Designing a Helical Minibinder Against RecX

The binder covers a surface of the regulatory protein RecX from Clostridia that is built from several helices and their adjoining loops. Aromatic and small side chains occupy the middle of this surface, with lysines along one edge. The 87-residue minibinder meets it with two helices, the first facing the lysines and the second lying across the middle.

Target sequence: MVSDYPLDEERAKKAYETLVKYLAGSARSEQECKDKLYDKGFHKDEVDFAVSKAKGYRYVDDEEYVRTFLLFNKSRYGARKIIYKLTNEKGVDKNIVENIVFDEIDDDFELELAEKMARKFVKTKKIEDKSDSQKVGAHLFQKGFDWRIINKVMATLFDVYED

Starting binder sequence: MKTEEEKEIERELEEDRAELEKLLRILKKKLEEAKEIIKKLEDFEDEELKEAVLFRISFFISMMADAAVEMAKESGNPDLIEKVLNE

This is the structural model for those sequences.
């Protein structure tokens, strides 16, 4: 009651108009939209109104954001980097991101991608012996693959069946 | 080290650049198609339809463009974006 006052209809309309312009420039996550409107000085109830309206039209849709991000990025990064970019840089809810990423990217896809990247890196950097193999692992880690995937690729590339 | 190794590295870099240029030309074509759709929308009276179509265009093109820009930066070809898109 005390902090619950009537929505200012003119400010709410202005917030929505501001949001639509922001969305017209680029794809945005829900959190990016909220952040933009707060930066413009809109209050929580005005921001909530504008974002809810945009979600009703599906102009803001974090599931679609994640699926589209994967469409254009999943062949260039391992799943951990994709999850990091979507959660930490774009502010998408971690549960949404993980559910979709793990549904669309399985271990076989990641192993093929990581092996391809590792073979290209080995050839380009002329890595020929085990003493330099840690550079391949570091490269794959920077590309966003987890330990389980990296270890399997390293085993395939560097005589790990016998140690 | 000498000629043969340098030739192989140069071939791989040229292949990376060619692949990126191919993808950028696809993006350029999609941008041109989007411009034509936007022009046609100016004649429509249904503002909600125009808004929805503009949103869908912006959404997909911006994410495709962002991915292409990152690819250009990571492959060491940031100049190729302006070259292809401004031809």
């Amino acid at each position: 009651m005390v902090s619950d006052y009537p929505l200012d209809e003119e400010r709410a309309k202005k917030a929505y108009e501001t949001l639509v312009k922001y969305l017209a420039g680029s794809a945005r996550s829900e959190q990016e939209c909220k952040d933009k409107l707060y930066d413009k000085g809109f209050h929580k109830d005005e921001v909530d109104f504008a974002v809810s309206k945009a979600k009703g039209y599906r102009y803001v849709d974090d599931e679609e954001y994640v699926r589209t991000f994967l469409l254009f990025n999943k062949s260039r990064y391992g799943a951990r980097k994709i999850i990091y970019k979507l959660t930490n840089e774009k502010g998408v809810d971690k549960n949404i991101v993980e559910n979709i990423v793990f549904d669309e990217i399985d271990d076989d896809f990641e192993l093929e991608l990581a092996e391809k990247m590792a073979r290209k890196f080995v050839k380009t950097k002329k890595i020929e012996d085990k003493s330099d193999s840690q550079k391949v692992g570091a490269h794959l880690f920077q590309k966003g693959f987890d330990w389980r995937i990296i270890n399997k690729v390293m085993a395939t590339l560097f005589d790990v069946y016998e140690d | 080290m000498k000629t043969e190794e340098e030739k192989e590295i140069e071939r791989e870099l040229e292949e990376d650049r060619a692949e990126l240029e191919k993808l950028l030309r696809i993006l350029k074509k999609k941008l041109e198609e989007a411009k034509e759709i936007i022009k046609k929308l100016e004649d429509f009276e249904d503002e909600e339809l125009k808004e929805a179509v503009l949103f869908r265009i912006s959404f997909f093109i911006s994410m495709m463009a962002d991915a292409a820009v990152e690819m250009a930066k990571e492959s060491g070809n940031p100049d190729l974006i302006e070259k292809v898109l401004n031809e």

All structures and changes in binding described here come from computation, not from measurement. Each step introduces mutations into the running best, which at first is the starting design, and compares the variant with it.

1. The binder mutations Glu5Asp, Ala67Phe and Glu74Ser together have a strongly unfavorable predicted effect on binding. In the starting design, Glu5 forms a salt bridge with target Lys126, and Ala67 rests against target Phe72. Glu74 pairs with target Arg76 and both hydrogen-bonds to and lies against target Tyr77. The variant cannot be placed on RecX with any certainty, so its contacts are unknown. Serine has neither the charge nor the reach of glutamate, and phenylalanine needs far more room than alanine, so either could be responsible. The starting design is retained.

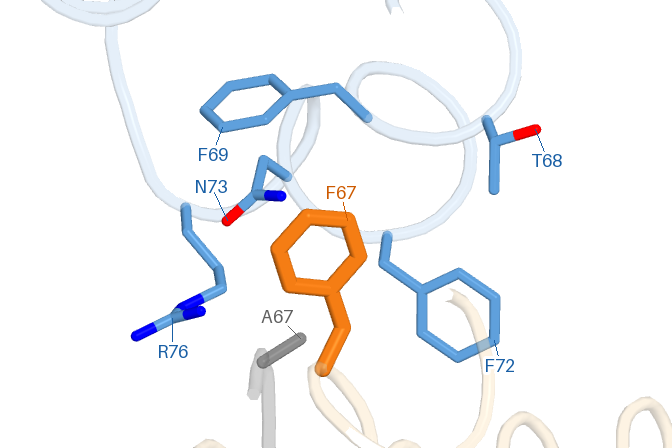
Ala67Phe beside target Phe72, Asn73 and Arg76, with the old side chain in gray, the new one in orange and target residues in blue. These views use one predicted model apiece and draw its polar contacts as dashes; only those that persist from model to model count as bonds in the text.

2. Phe55Ile, in the second helix, moves predicted binding upward. The phenylalanine lies against target Tyr59, whereas isoleucine keeps that contact and also reaches target Leu23. Nearby, binder Ala52 comes to rest on Tyr59, and binder Ser58 gains a hydrogen bond to the backbone of target Ser26. A compact, branched side chain probably fits between Leu23 and Tyr59 better than a flat ring, allowing the helix to settle. Because the mutation is made alone, the gain can be assigned to it. The variant becomes the running best.

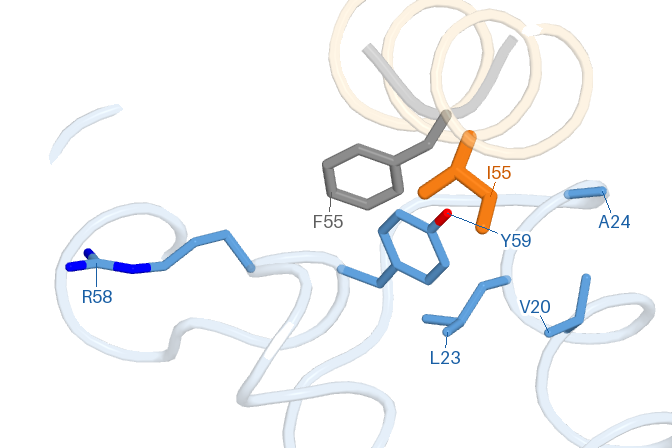
Phe55Ile with target Val20, Leu23, Ala24 and Tyr59.

3. The combination of Glu6Asp, Ile9Val and Ser75Thr is computed to be favorable. In the first helix, Asp6 preserves the salt bridge that Glu6 makes with target Lys126, while the smaller Val9 touches target Thr124 in place of Lys123. Position 75 makes no lasting contact as either serine or threonine, and binder Glu12 loses a salt bridge with Lys123. These small rearrangements do not account for the improvement. All three mutations are carried forward.

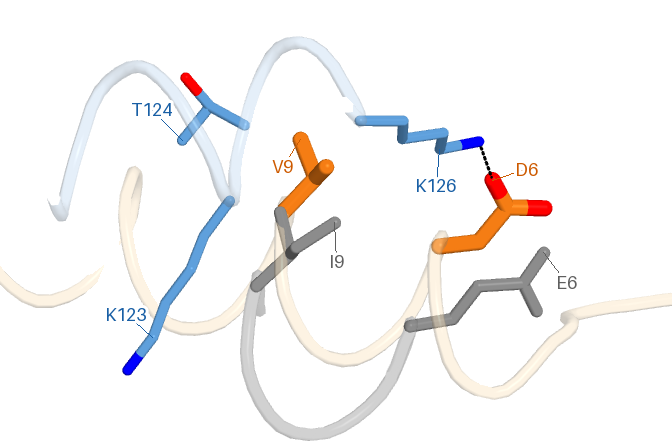
Ile9Val and Glu6Asp with target Lys123, Thr124 and Lys126.

4. With Glu48Phe, Ile55Tyr and Ser62Thr, the variant is predicted to bind much more weakly than the running best. Phe48 lies against target Tyr57, which the glutamate only grazes. Tyr55 stays on target Tyr59 and hydrogen-bonds to its backbone, but gives up Leu23. Thr62 keeps the hydrogen bond to the backbone of target Ala27 and loses the one to Ser26. Binder Ser58 also loses its hold on target Ala24 and the backbone of Gly25 and Ser26. Added bulk may push the helix away from this turn, which would agree with the preference for isoleucine over a ring in step 2. The mutations are discarded.

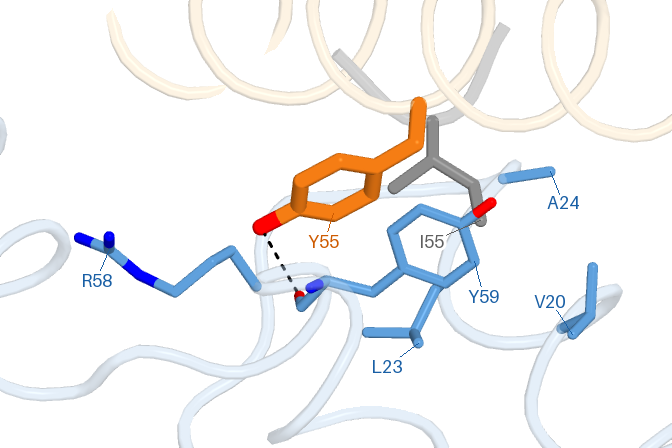
Ile55Tyr with target Val20, Leu23, Ala24 and Tyr59.

5. As far as predicted binding goes, Glu12Asp, Asp16His and Glu48Lys are jointly detrimental. Glu12 rests on target Lys120, but the shorter Asp12 merely brushes Lys123. His16 still touches Lys120 without the salt bridge that Asp16 provides, and Lys48 settles against target Tyr57. Since histidine is mostly uncharged at neutral pH, weaker pairing with the lysine edge is a plausible cause. The running best is unchanged.

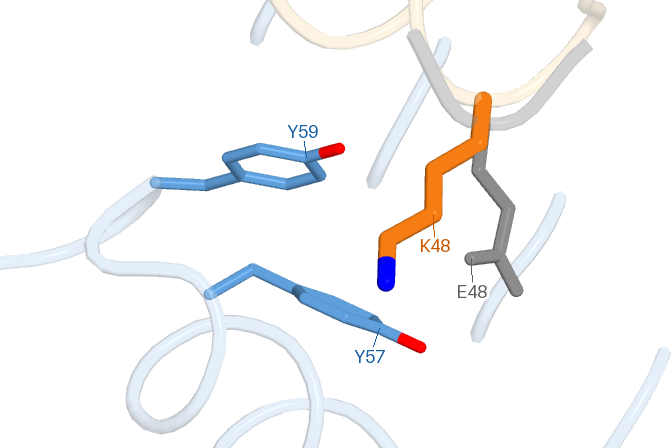
Glu48Lys with target Tyr57 and Tyr59.

6. The expected effect of Asp66Glu on binding is neutral. Asp66 has no stable partner on the target, while glutamate, longer by one methylene group, forms a salt bridge with target Lys90. Binder Leu54 also comes into contact with target Ala24. An exposed salt bridge often yields little, because both partners must give up water and freedom of motion, and that may be the case here. The mutation is not kept.

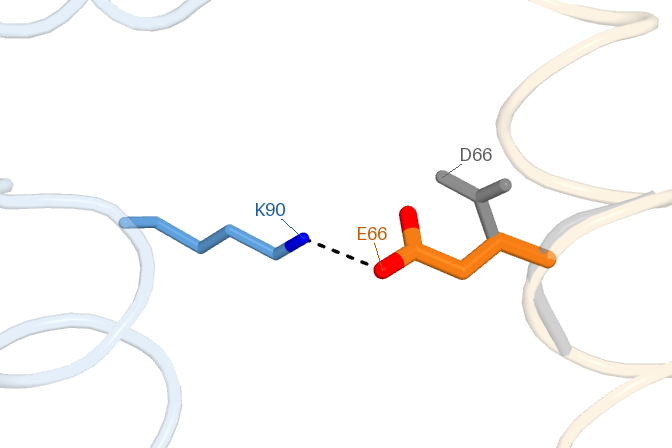
Asp66Glu with target Lys90.

7. Glu12Trp, Ile55Ala and Glu70Asp send predicted binding sharply downward. Trp12 spreads across target Arg119, Lys120 and Lys123, where the glutamate touches only Lys120. Position 70 remains at the fringe of target Arg76 and Tyr77. Ala55, however, no longer reaches either Leu23 or Tyr59 of the target, and binder Glu51 loses both its hydrogen bond and its packing with Tyr59. The likeliest reading is that alanine leaves a gap in a hydrophobic patch, and that the larger tryptophan contact elsewhere cannot compensate. None of these mutations is retained.

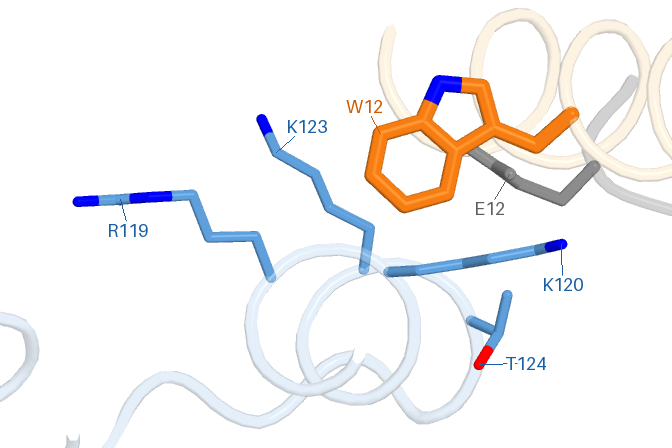
Glu12Trp with target Arg119, Lys120, Lys123 and Thr124.

8. Glu5His, Met64Lys and Glu74Lys are computed to be highly unfavorable. In the running best, Glu5 touches target Lys126 while sitting near the like charge of target Glu128, Met64 lies on target Phe72, and Glu74 holds target Arg76 and Tyr77. No reliable bound arrangement emerges for the variant, so any explanation rests on chemistry alone. Lys64 would bring a charge to an aromatic surface, and Lys74 would replace attraction to Arg76 with repulsion. The variant is set aside.

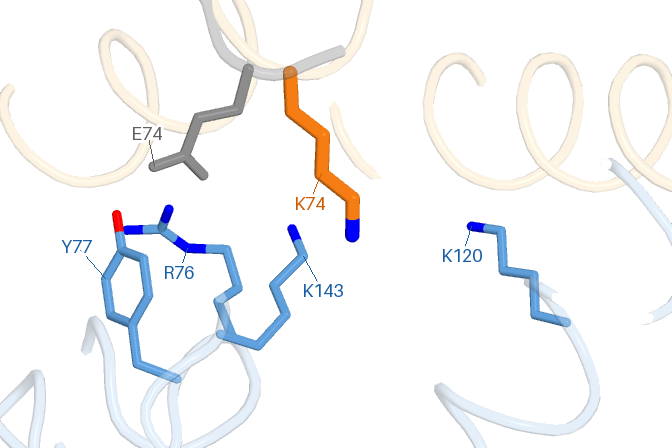
Glu74Lys, with the variant laid onto the earlier design's pose, near target Arg76, Tyr77 and Lys143.

9. The variant carrying Glu12Lys, Glu51Arg and Phe59Tyr is expected to bind far less tightly than the running best. Lys12 leaves target Lys120 for Thr124. Arg51 still lies on target Tyr59, but lacks the hydrogen bond and the contact with target Val20 that Glu51 makes. Binder Phe59 nests among target Ala27, Glu64, Tyr65 and Thr68, and its tyrosine replacement hydrogen-bonds to the Tyr65 backbone while losing Glu64 and Thr68. Binder Glu48 gains a hydrogen bond to target Tyr59, and binder Asp6 loses its salt bridge. Both the charge reversals and a ring displaced by its new hydroxyl could contribute. The running best stands.

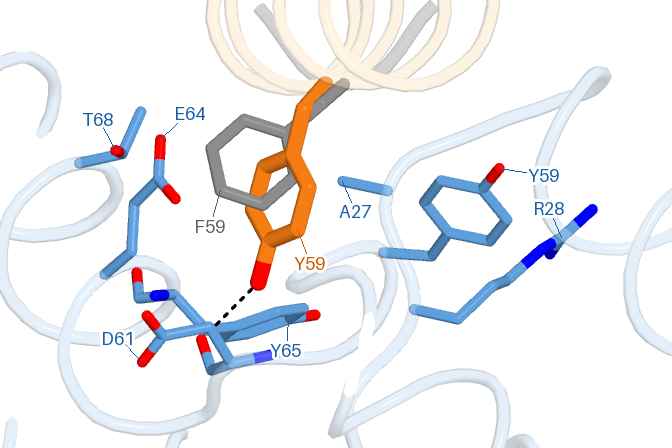
Binder Phe59Tyr with target Ala27, Glu64, Tyr65 and Thr68.

10. For predicted binding, Leu23Phe, Leu54Thr and Met71Gln are beneficial as a set. Binder Leu23, in the first helix, has no persistent contact with the target, but phenylalanine reaches target Phe72. Binder Phe60 shifts from target Thr68 onto Phe72 as well. Thr54 lightly touches target Ala24, where leucine has no steady contact, and Gln71 lies against target Arg76 as methionine does. The aromatic cluster around Phe72 is an attractive explanation, although no mutation here is tested separately. This variant becomes the running best.

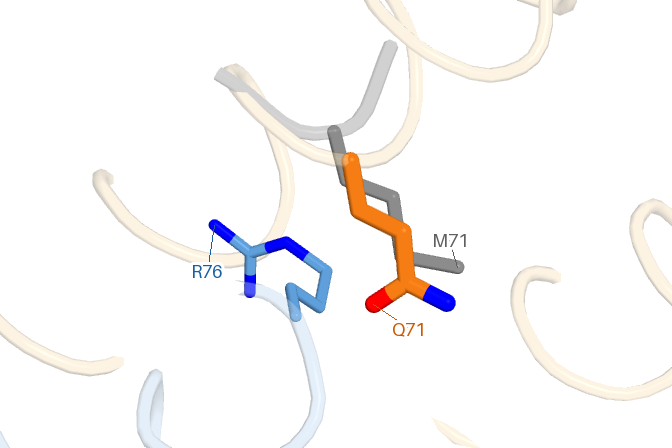
Met71Gln with target Arg76.

11. Thr3Ser, Ser58Ala and Glu70Asp have an essentially neutral predicted effect. Position 3 stays clear of the target, and position 70 remains peripheral. Ser58 hydrogen-bonds to the backbone of target Ala24, Gly25 and Ser26, whereas alanine keeps only the packing against Ala24. Those bonds may be worth little more than the bonds to water that they replace. The mutations are not adopted.

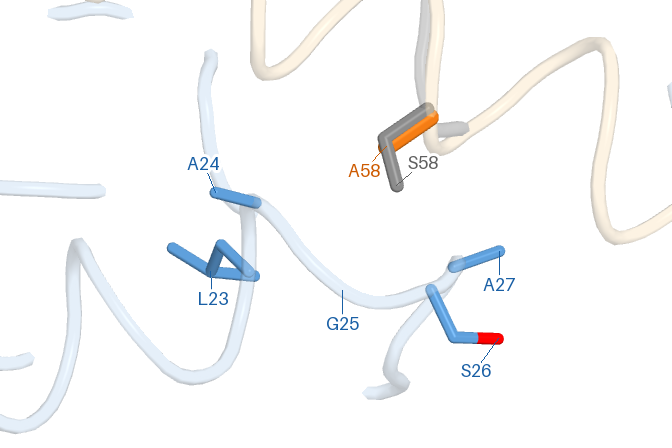
Ser58Ala with target Ala24, Gly25 and Ser26.

12. Thr3Ser, Arg11Glu and Ser58Ala move predicted binding in neither direction. Positions 3 and 11 lack steady target contacts before and after, which probably explains why a charge reversal is tolerated at 11. Ala58 again trades the serine's hydrogen bonds for simple contact with target Ala24, and binder Glu12 picks up target Lys123. The running best remains the design from step 10.

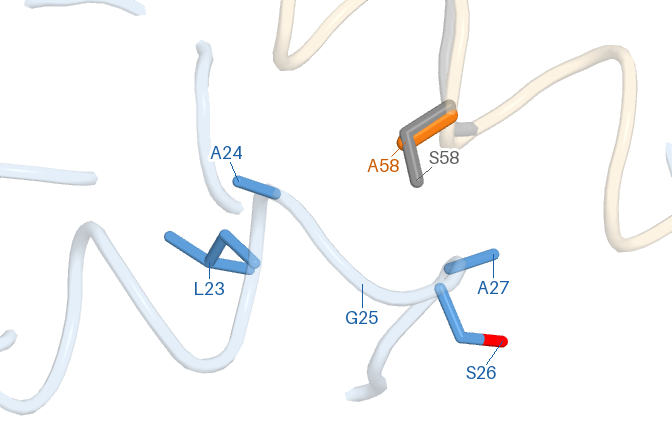
Ser58Ala beside the target segment from Leu23 to Ala27.

13. Lys22Ser, Val53Ala and Ser58Ala together show no appreciable effect on computed binding. Neither position 22 nor position 53 engages the target in either form, and Ala58 rests on target Ala24 as before. With the same result in three combinations, the hydroxyl at position 58 appears dispensable. Its lost hydrogen bonds are therefore unlikely to be the whole explanation for step 4. The variant is not carried forward.

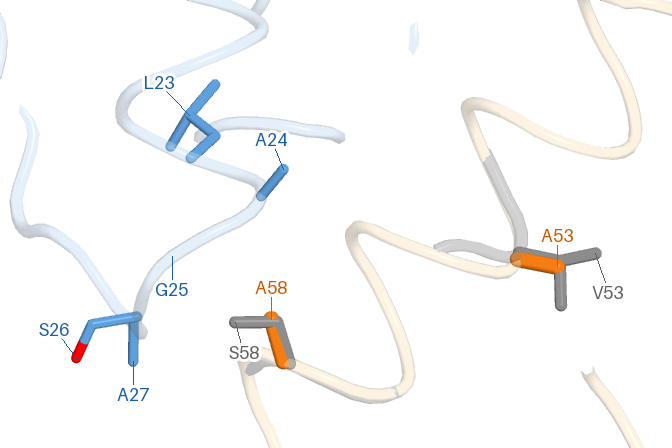
Ser58Ala and Val53Ala with target Leu23, Ala24, Gly25, Ser26 and Ala27.

14. Glu8Arg, Ala67Phe and Glu74Arg give a variant predicted to bind much more weakly than the running best. Arg8 touches target Lys123 as the glutamate does, but now brings a like charge. Phe67 extends the alanine's contact with target Phe72 to include Arg76, and binder Glu19 gains a salt bridge with Arg76. Arg74, however, abandons both Arg76 and Tyr77 and lies near the positive charge of target Lys143. Serine, lysine and arginine at position 74 all accompany large predicted losses, which suggests that the glutamate matters, though it is never replaced alone. The mutations are rejected.

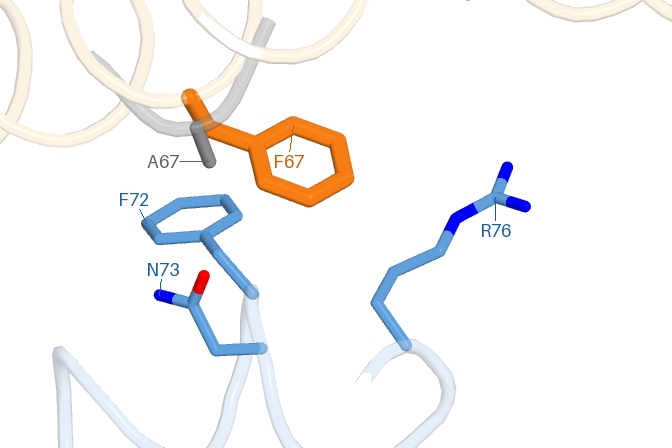
Ala67Phe with target Phe72, Asn73 and Arg76.

15. In terms of modelled binding, Glu8Asp, Asp16Tyr and Gln71Glu are severely detrimental. The shorter Asp8 loses contact with target Lys123, and Tyr16 only skims target Lys120, with which Asp16 forms a salt bridge. Glu71 adds a salt bridge to the glutamine's contact with target Arg76. Meanwhile, binder Phe23 and Phe60 both leave target Phe72, and Phe60 returns to Thr68. The first helix probably loosens, at a cost that the new charge pair cannot repay. The running best is retained.

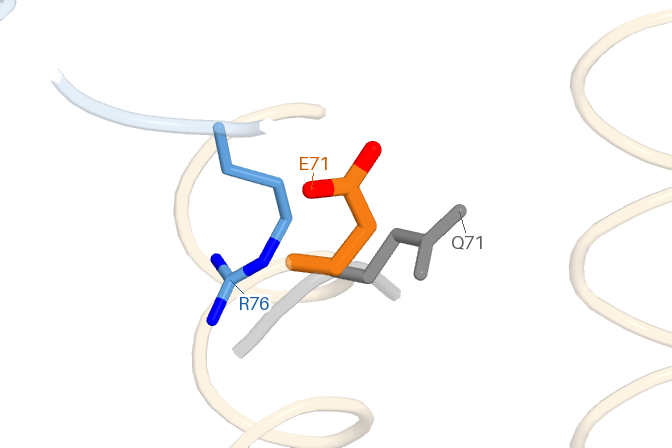
Gln71Glu with target Arg76.

The best design overall is that of step 10, which carries Glu6Asp, Ile9Val, Leu23Phe, Leu54Thr, Phe55Ile, Met71Gln and Ser75Thr. It is predicted to bind far better than the starting design, and its interface is modelled with confidence.

Final binder sequence: MKTEEDKEVERELEEDRAELEKFLRILKKKLEEAKEIIKKLEDFEDEELKEAVTIRISFFISMMADAAVEQAKETGNPDLIEKVLNE

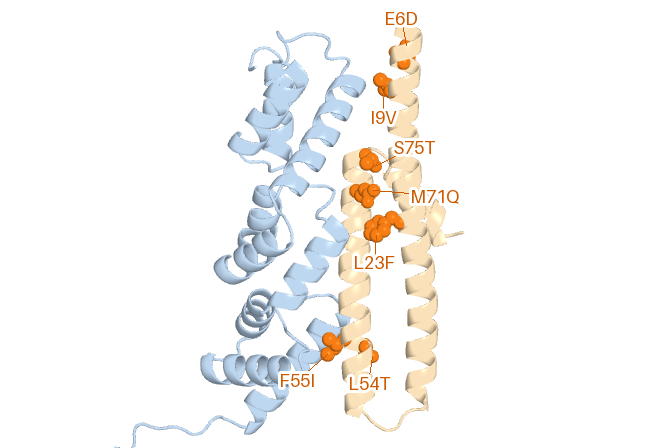
The whole final complex, with the target in pale blue, the binder in pale orange and side chains that differ from the start as orange spheres.

On this target, the predictions favor a closely fitted hydrophobic center. Binder position 55 is best served by a branched aliphatic residue spanning target Leu23 and Tyr59, the only gain traced to a single mutation. Binder Phe59 and Met63 cover target Ala27, Tyr65 and Thr68, while binder Phe23, Phe60, Met63, Met64 and Ala67 surround target Phe72. Position 58 accepts either serine or alanine against target Ala24, and Ser62 bonds to target Ser26 and the Ala27 backbone.

Around this center, the predictions favor acidic binder residues: Glu8 against target Lys123, Asp16 against Lys120, Glu51 against Tyr59, and Glu74 against Arg76 and Tyr77. Binder Arg56 supplies the opposite charge for target Glu64. The changes to avoid, inferred mostly from combined mutations, are a ring or an alanine at 55, a hydroxyl on the ring at 59, a charge at 64, and positive residues facing the target's lysines and Arg76. An extra salt bridge at the rim does not by itself improve predicted binding.